Substitutions in an antibody against an HxlR-type helix-turn-helix protein

The starting design is an antibody Fv set against an HTH hxlR-type domain-containing protein from Pseudomonadota. All structures and binding outcomes here are computational estimates, and none has been measured.

Target: MSTPSPEAVQFAKSAINEAMDILQRRWTLRLLWELKGATLTFRALQAQCGEVSPSVLNQRLAELREAGLVERGEGGYALTSMGVELTTAFSPLTAWAVRWKQSREA

Starting design: VH: EVQLVESGGGLVQPGGSLRLSCAASGFTSDYSFFHWVRQAPGKGLEWVASIRPGNGNTYYADSVKGRFTISADTSKNTAYLQMNSLRAEDTAVYYCARDIDLGFLTFNFALDYWGQGTLVTVSS VL: DIQMTQSPSSLSASVGDRVTITCRASQDIYNFLAWYQQKPGKAPKLLIYSAEYLQSGVPSRFSGSRSGTDFTLTISSLQPEDFATYYCQQDGLYKRGLTFGQGTKVEIK

Predicted structure:
Amino acid sequence: MSTPSPEAVQFAKSAINEAMDILQRRWTLRLLWELKGATLTFRALQAQCGEVSPSVLNQRLAELREAGLVERGEGGYALTSMGVELTTAFSPLTAWAVRWKQSREA
Amino acid sequence: EVQLVESGGGLVQPGGSLRLSCAASGFTSDYSFFHWVRQAPGKGLEWVASIRPGNGNTYYADSVKGRFTISADTSKNTAYLQMNSLRAEDTAVYYCARDIDLGFLTFNFALDYWGQGTLVTVSS
Amino acid sequence: DIQMTQSPSSLSASVGDRVTITCRASQDIYNFLAWYQQKPGKAPKLLIYSAEYLQSGVPSRFSGSRSGTDFTLTISSLQPEDFATYYCQQDGLYKRGLTFGQGTKVEIK
């Protein structure tokens, strides 16, 4: 369709870079996985992640909260609606990875 | 390959107890969940309980809370369903199933392997 | 609690027909829905996960799609082995636990 403006392109680049910066940090994907379909206390998350230190866990949760992907309530931590939407973004990657592995083993 | 074999079904009186077993092969416990799903005669599928053997977390349908206990023994690759205070409405074929296990990037909880089921009949 | 309303409860069709089965969630479950096939006396078999992705070994005549809270399973050209009961399932998005639709029996006309 129409060519996006330079401003729209720059915004998209910044958005993608910020998302990848968050996602590539150690424990971030694990926390998203543990919180899907769950509300968990800090202690429960630490136990489920195993080897994570309390300071790293606190930092990752703070980063995810600042990004609007995780919220804290009375029962603990849970994904926001945007956080849940992010988890759907991995479905096509997972499906692709299965096809990719099958093609290498065929 | 994943294979699941249920056992322990049978005829029991109301108020009685049974323990079902689900023996698995090819199973990894870190991100896998065992599920029990039942089907009453002529009826649809009903989820009963789930366990993540890696951390022992358990989840129950409201219809069975307080009466059923799911457990797992990772050294035997086996999940169990202890059914107490059985009622006529618990009569069903009980299936053991496993969700897709592609690691922690798998946000899908779909049941890719099923056992053949074991019949539980609760009757006077 | 999330309710999954599946329709129709049964249908009759001929080999070669295009068959469509619908499942509606009572609230947004994104793409966290699976479809299963079950033949009499057998365990269910996973067909589709995450609303649209075919499980390994499932024929390409099966497809899944999503529009909001409405999910559709389509069989583009019904084969004799496709006469079975089909179930949708949400995967515990809001709390750990699974919910199945009531099922759709596909019968030979």

Numbering is sequential along each chain. Antibody residues are marked HC (heavy chain) or LC (light chain), and unmarked residues belong to the target. The HC loops gather around Trp33, on a target helix. The LC lies along the helix bearing Val84, Thr88 and Ser91, and reaches the loop containing Lys36 and Gly37.

1. Problem: What happens with tryptophan in place of HC Arg52 (CDR-H2) and valine in place of HC Thr106 (CDR-H3)? Solution: Computed binding goes down sharply, and the antibody cannot be placed reliably. In the starting design, HC Arg52 lies against Trp33 and forms a salt bridge with Glu34, despite the like charge of nearby Arg30. HC Thr106 hydrogen-bonds to Trp33 through the backbone. Tryptophan cannot make the salt bridge, a plausible cost, though either substitution may contribute.

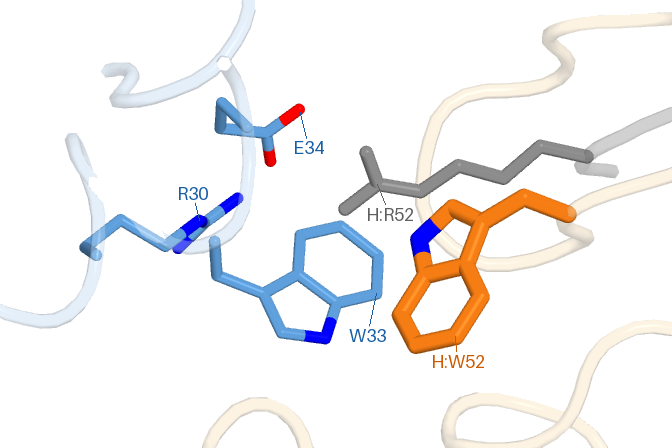
Tryptophan in place of HC Arg52 near Arg30, Trp33 and Glu34, with the old side chain gray, the new one orange and target residues blue. Only one of the repeated predictions is pictured each time, with dashes for its possible hydrogen bonds; some don't hold up in repeat predictions, and the text doesn't count them.

2. Problem: What follows from threonine in place of HC Tyr31 (CDR-H1) and valine in place of HC Asn108 (CDR-H3)? Solution: The pair is predicted to be neutral. The smaller threonine keeps the tyrosine's contact with Trp33 but misses Arg30, while the valine gives up only a faint touch on Ser91. Elsewhere, HC Asn55 gains a hydrogen bond to Gln48 and HC Phe104 leaves Leu29. The starting design remains the best so far.

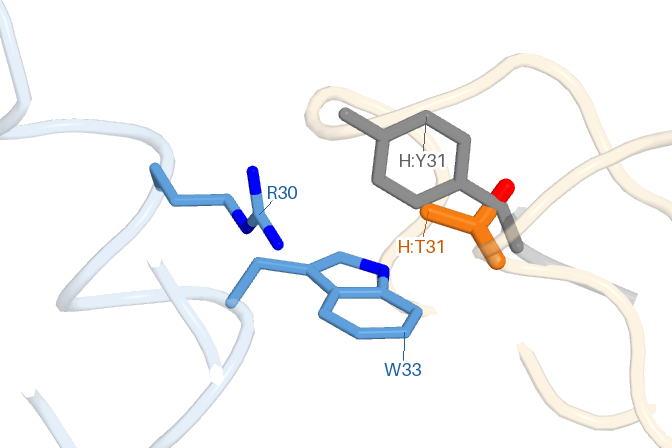
Threonine in place of HC Tyr31, with Arg30 and Trp33.

3. Problem: How does the design fare with glutamine in place of HC Phe107 (CDR-H3) and phenylalanine in place of LC Tyr53 (CDR-L2)? Solution: Predicted affinity is far lower, and no dependable complex emerges. HC Phe107 normally nestles among Leu32, Trp33, Lys36, Thr87 and Phe90, a largely nonpolar site that should suit glutamine poorly. LC Tyr53, which covers Ser91, Pro92 and Ala95, loses only its hydroxyl. The glutamine is thus the likelier cause, but it is not tested alone.

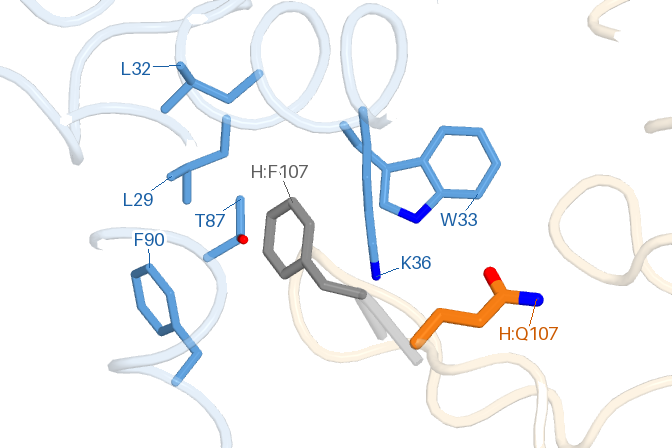
Glutamine in place of HC Phe107, with Leu32, Trp33, Lys36, Thr87 and Phe90.

4. Problem: What comes of valine in place of HC Thr106 and serine in place of LC Tyr30 (CDR-L1)? Solution: The modelled interaction gets weaker. Valine preserves the backbone hydrogen bond to Trp33. The tyrosine ring spans Val84, Glu85 and Thr88, however, and serine reaches only Thr88. That lost coverage may explain the decline, although other contacts also shift.

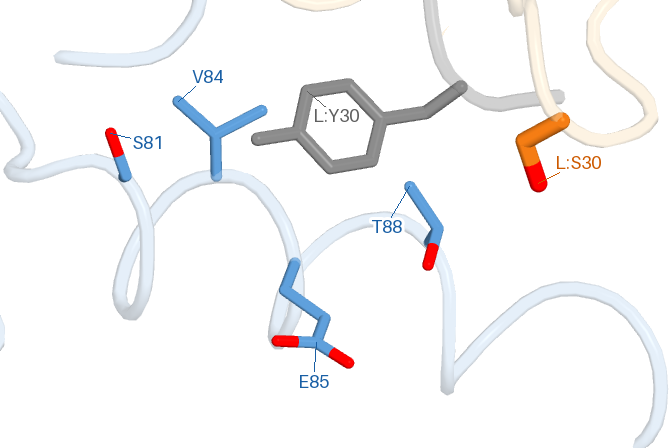
Serine in place of LC Tyr30, with Val84, Glu85 and Thr88.

5. Problem: What is the effect of phenylalanine in place of HC Tyr31 and methionine in place of HC Thr106? Solution: Computed binding holds about level. Phenylalanine still meets Arg30 and Trp33, suggesting that the hydroxyl is dispensable. Methionine keeps the backbone bond and extends to Thr94, but HC Phe104 loses Arg30 and LC Phe32 loses Thr87. Neither substitution is kept.

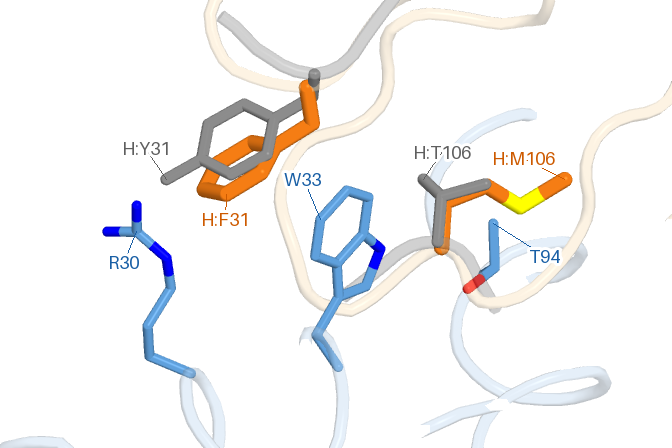
Phenylalanine in place of HC Tyr31 and methionine in place of HC Thr106, with Arg30, Trp33 and Thr94.

6. Problem: Where does glutamine in place of both HC Asn108 and LC Arg96 (CDR-L3) lead? Solution: Predicted affinity is essentially unchanged, so the starting design stays. HC Gln108 merely trades a brush with Ser91 for one with Lys36. LC Arg96 hydrogen-bonds to the backbone of Glu34, Lys36 and Gly37, whereas its replacement makes no lasting contact. Those bonds evidently need not count for much in the prediction.

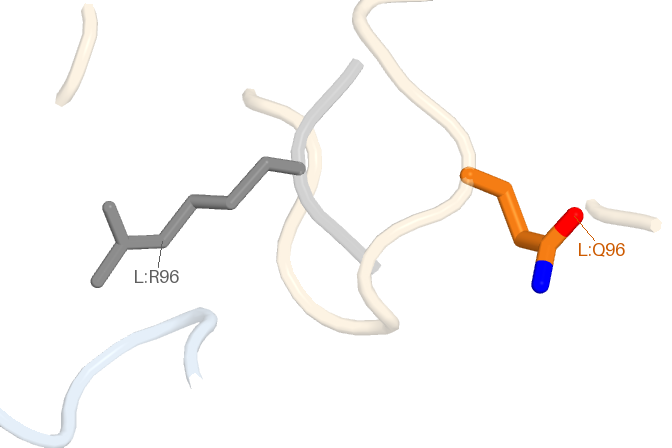
Glutamine in place of LC Arg96, with the old antibody laid onto the new pose and no target residue near enough to draw.

7. Problem: What results from tyrosine in place of HC Arg52 and histidine in place of LC Tyr30? Solution: The design is far inferior by the score, and its position on the target is uncertain. Tyrosine offers Glu34 no positive charge, and histidine is smaller and more polar than the ring that covers Val84, Glu85 and Thr88. Either could be responsible.

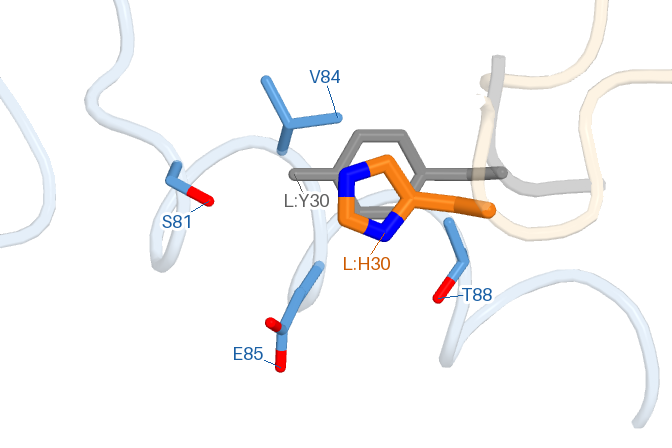
Histidine in place of LC Tyr30, with Val84, Glu85 and Thr88.

8. Problem: What about aspartate in place of HC Asn55 (CDR-H2), arginine in place of LC Tyr53 and serine in place of LC Asp91 (CDR-L3)? Solution: The combination is predicted to be strongly deleterious and yields no trustworthy docking. HC Asn55 only grazes Gln48 beforehand, but the LC substitutions remove the ring over Ser91, Pro92 and Ala95 and the acid paired with Lys36. All three alter charge, and their effects cannot be separated.

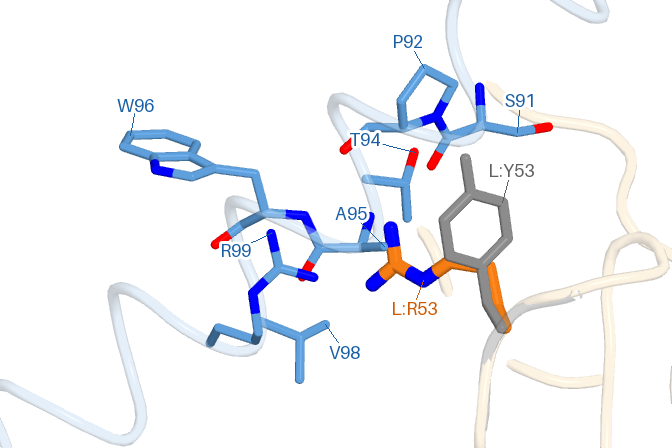
Arginine in place of LC Tyr53, laid onto the earlier design's pose, with Ser91, Pro92 and Ala95.

9. Problem: What happens with arginine in place of HC Phe109 (CDR-H3) and tyrosine in place of LC Phe32 (CDR-L1)? Solution: Computed binding goes up, making this the best design so far. LC Tyr32 keeps the ring against Lys36 and Thr88 and now hydrogen-bonds to Thr87, plausibly a useful job for its added hydroxyl. Arginine only skims Trp33, where phenylalanine rests firmly. Nearby, LC Gly92 gains a backbone bond to Lys36 and LC Tyr94 meets Val84, while the LC Asp91 salt bridge and the backbone bonds of HC Phe107 and LC Leu93 lapse. Both substitutions carry forward, and neither can claim sole credit.

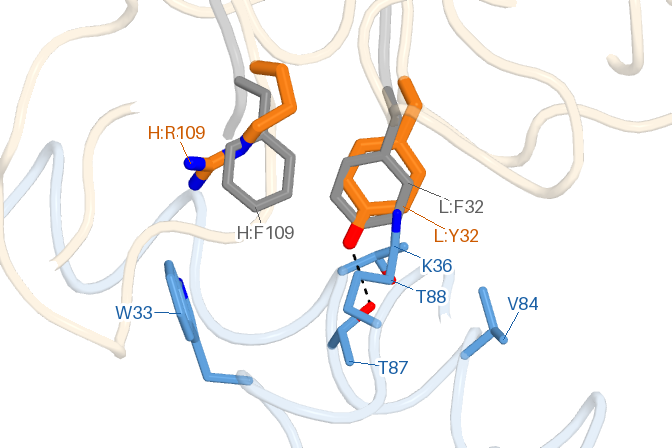
Tyrosine in place of LC Phe32 and arginine in place of HC Phe109, with Trp33, Lys36, Thr87 and Thr88.

10. Problem: How does this new design respond to tyrosine in place of both HC Phe33 (CDR-H1) and HC Phe104 (CDR-H3), with aspartate in place of HC Leu105? Solution: Predicted affinity is lower. HC Tyr33 stays against Trp33, but HC Tyr104 largely abandons the old ring's seat on Leu29, Arg30 and Trp33. Leucine touches Leu29 and Phe90; aspartate keeps Phe90 and hydrogen-bonds to Thr94 but loses Leu29. Added polarity probably suits this hydrophobic patch poorly, and the return of the Lys36 salt bridge does not compensate.

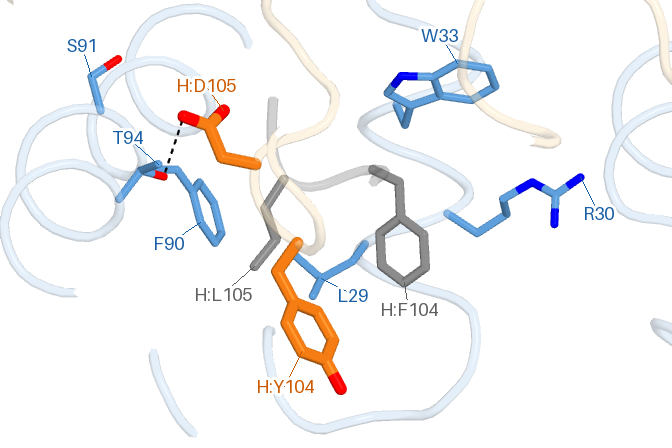
Aspartate in place of HC Leu105 and tyrosine in place of HC Phe104, with Leu29, Trp33, Phe90 and Thr94.

11. Problem: What follows from isoleucine in place of both HC Phe104 and HC Phe107, with methionine in place of HC Leu105? Solution: The modelled interaction weakens relative to design 9. HC Ile104 retains Leu29 and Arg30 but loses Trp33, and methionine moves from Leu29 and Phe90 to Leu93. HC Ile107 makes a backbone bond to Lys36 but none of the ring's close packing. All three remain nonpolar, so shape appears to matter as well.

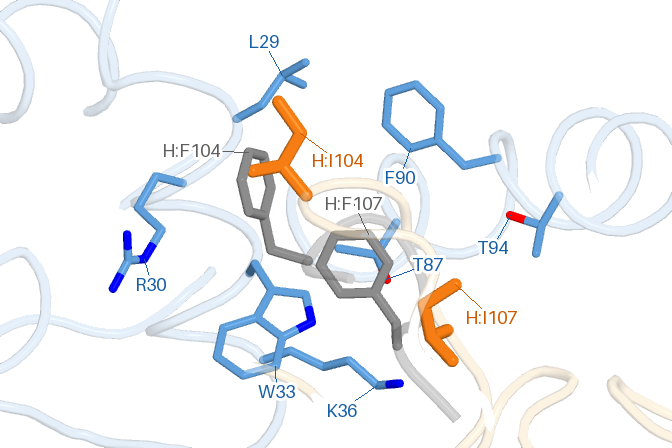
Isoleucine in place of HC Phe107 and HC Phe104, with Leu29, Trp33, Lys36 and Phe90.

12. Problem: What comes of valine in place of LC Leu93 and serine in place of LC Lys95, both in CDR-L3? Solution: The pair is predicted to be beneficial and joins the best design so far. Valine makes a backbone-to-backbone hydrogen bond with Gly37, which leucine only brushes in design 9. Serine lightly touches Gly37, where lysine has no stable contact. Lys36 regains its salt bridge with LC Asp91 and has backbone bonds with that residue and HC Phe107, although LC Tyr94 leaves Val84. Smaller side chains may let the two loops fit more closely.

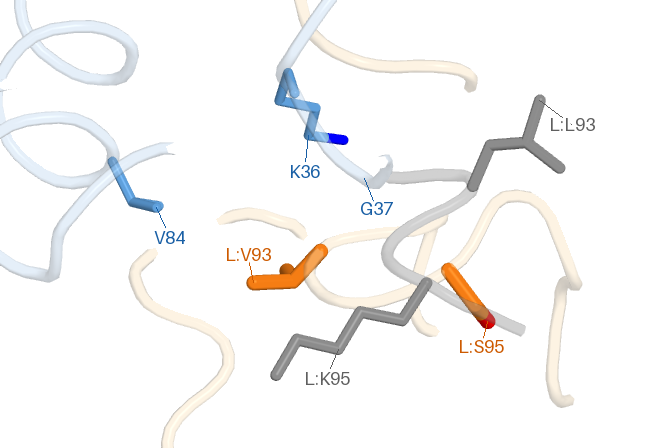
Valine in place of LC Leu93 and serine in place of LC Lys95, with Lys36, Gly37 and Val84, the old antibody laid onto the new pose.

13. Problem: What is the effect of serine in place of HC Phe107 and arginine in place of LC Tyr30? Solution: Computed binding goes down steeply from design 12, leaving no credible arrangement of the complex. Serine is too small to fill the site between Trp33 and Phe90, and flexible arginine replaces the ring lying on Val84 and Glu85. Losing either aromatic could matter, as every replacement at these positions accompanies a decline.

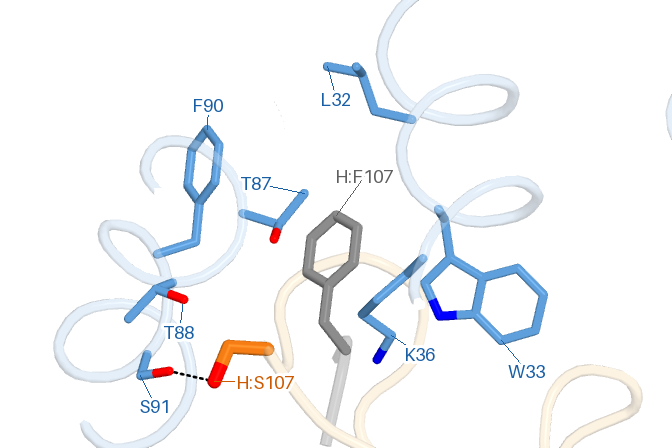
Serine in place of HC Phe107, with Leu32, Trp33, Lys36, Thr87 and Phe90.

14. Problem: What results from isoleucine in place of HC Tyr31, serine in place of HC Thr106 and alanine in place of HC Asp112 (CDR-H3)? Solution: The design is superior by the score, and all three substitutions are kept. Isoleucine holds Trp33 but loses Arg30, serine preserves the backbone bond to Trp33, and neither residue at HC position 112 engages the target. HC Phe33 and HC Arg52 also slip off Trp33, and HC Phe104 off Leu29. The contacts do not explain this gain.

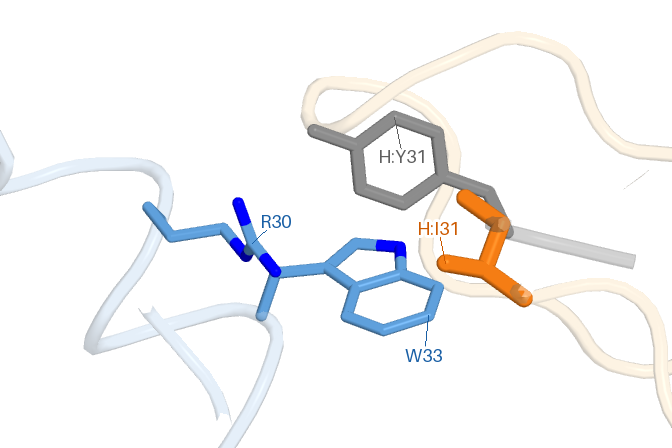
Isoleucine in place of HC Tyr31, with Arg30 and Trp33.

15. Problem: How does the design fare with phenylalanine in place of both HC Ile31 and HC Leu111 (CDR-H3)? Solution: Predicted affinity is lower than for design 14. Yet HC Phe31 adds Arg30 to the existing Trp33 contact, and HC Asn55 gains a hydrogen bond to Gln48. HC position 111 stays clear of the target with either side chain, so the larger ring might act indirectly, by disturbing the loop's base.

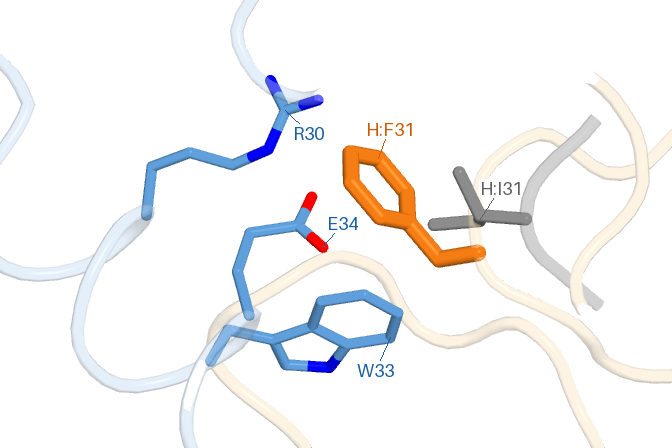
Phenylalanine in place of HC Ile31, with Arg30, Trp33 and Glu34.

16. Problem: What happens with phenylalanine in place of HC Ile31 and tyrosine in place of LC Leu98 (CDR-L3)? Solution: The modelled interaction stays about as strong, and design 14 is retained. HC Phe31 again meets Arg30 and Trp33, while LC position 98 makes no lasting contact before or after. HC Arg52 regains Trp33 and HC Asn55 engages Gln48, but LC Arg96 loses its hydrogen bonds. The comparison with design 15 points toward HC Phe111 as the liability there, without proving it.

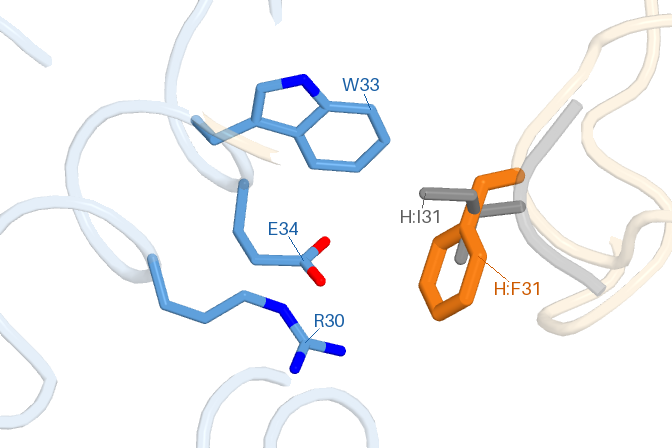
Phenylalanine in place of HC Ile31, beside Arg30, Trp33 and Glu34.

Design 14 is the best overall, with a confidently modelled interface and far higher predicted affinity than the start. It carries HC Ile31, HC Ser106, HC Arg109, HC Ala112, LC Tyr32, LC Val93 and LC Ser95.

Final design: VH: EVQLVESGGGLVQPGGSLRLSCAASGFTSDISFFHWVRQAPGKGLEWVASIRPGNGNTYYADSVKGRFTISADTSKNTAYLQMNSLRAEDTAVYYCARDIDLGFLSFNRALAYWGQGTLVTVSS VL: DIQMTQSPSSLSASVGDRVTITCRASQDIYNYLAWYQQKPGKAPKLLIYSAEYLQSGVPSRFSGSRSGTDFTLTISSLQPEDFATYYCQQDGVYSRGLTFGQGTKVEIK

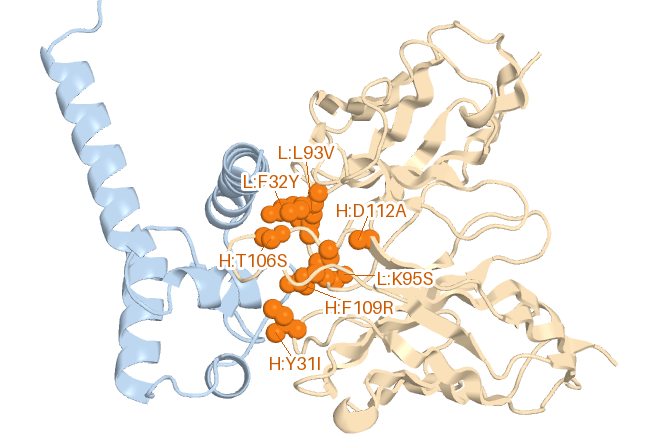
The whole final complex, with the target pale blue, the antibody pale orange and side chains that differ from the start as orange spheres.

What does this target want from a binder? Because substitutions come in groups, the lessons for single positions are inferences. The predictions favor phenylalanine at HC positions 104 and 107 and leucine at HC position 105, covering the hydrophobic surface around Leu29, Trp33 and Phe90. Along the helix from Val84 to Ala95 they favor tyrosines at LC positions 30, 32 and 53, with LC Tyr32 hydrogen-bonding to Thr87. They also favor HC Arg52 opposite Glu34, LC Asp91 opposite Lys36, and compact residues at LC positions 93 and 95 beside Gly37. HC position 31 accepts varied side chains against Trp33, and HC position 106 keeps its backbone bond with several. The predictions argue against smaller or more polar replacements for HC Phe104, HC Phe107 and LC Tyr30, against aromatics in place of HC Arg52 and, more tentatively, against extra bulk at HC position 111.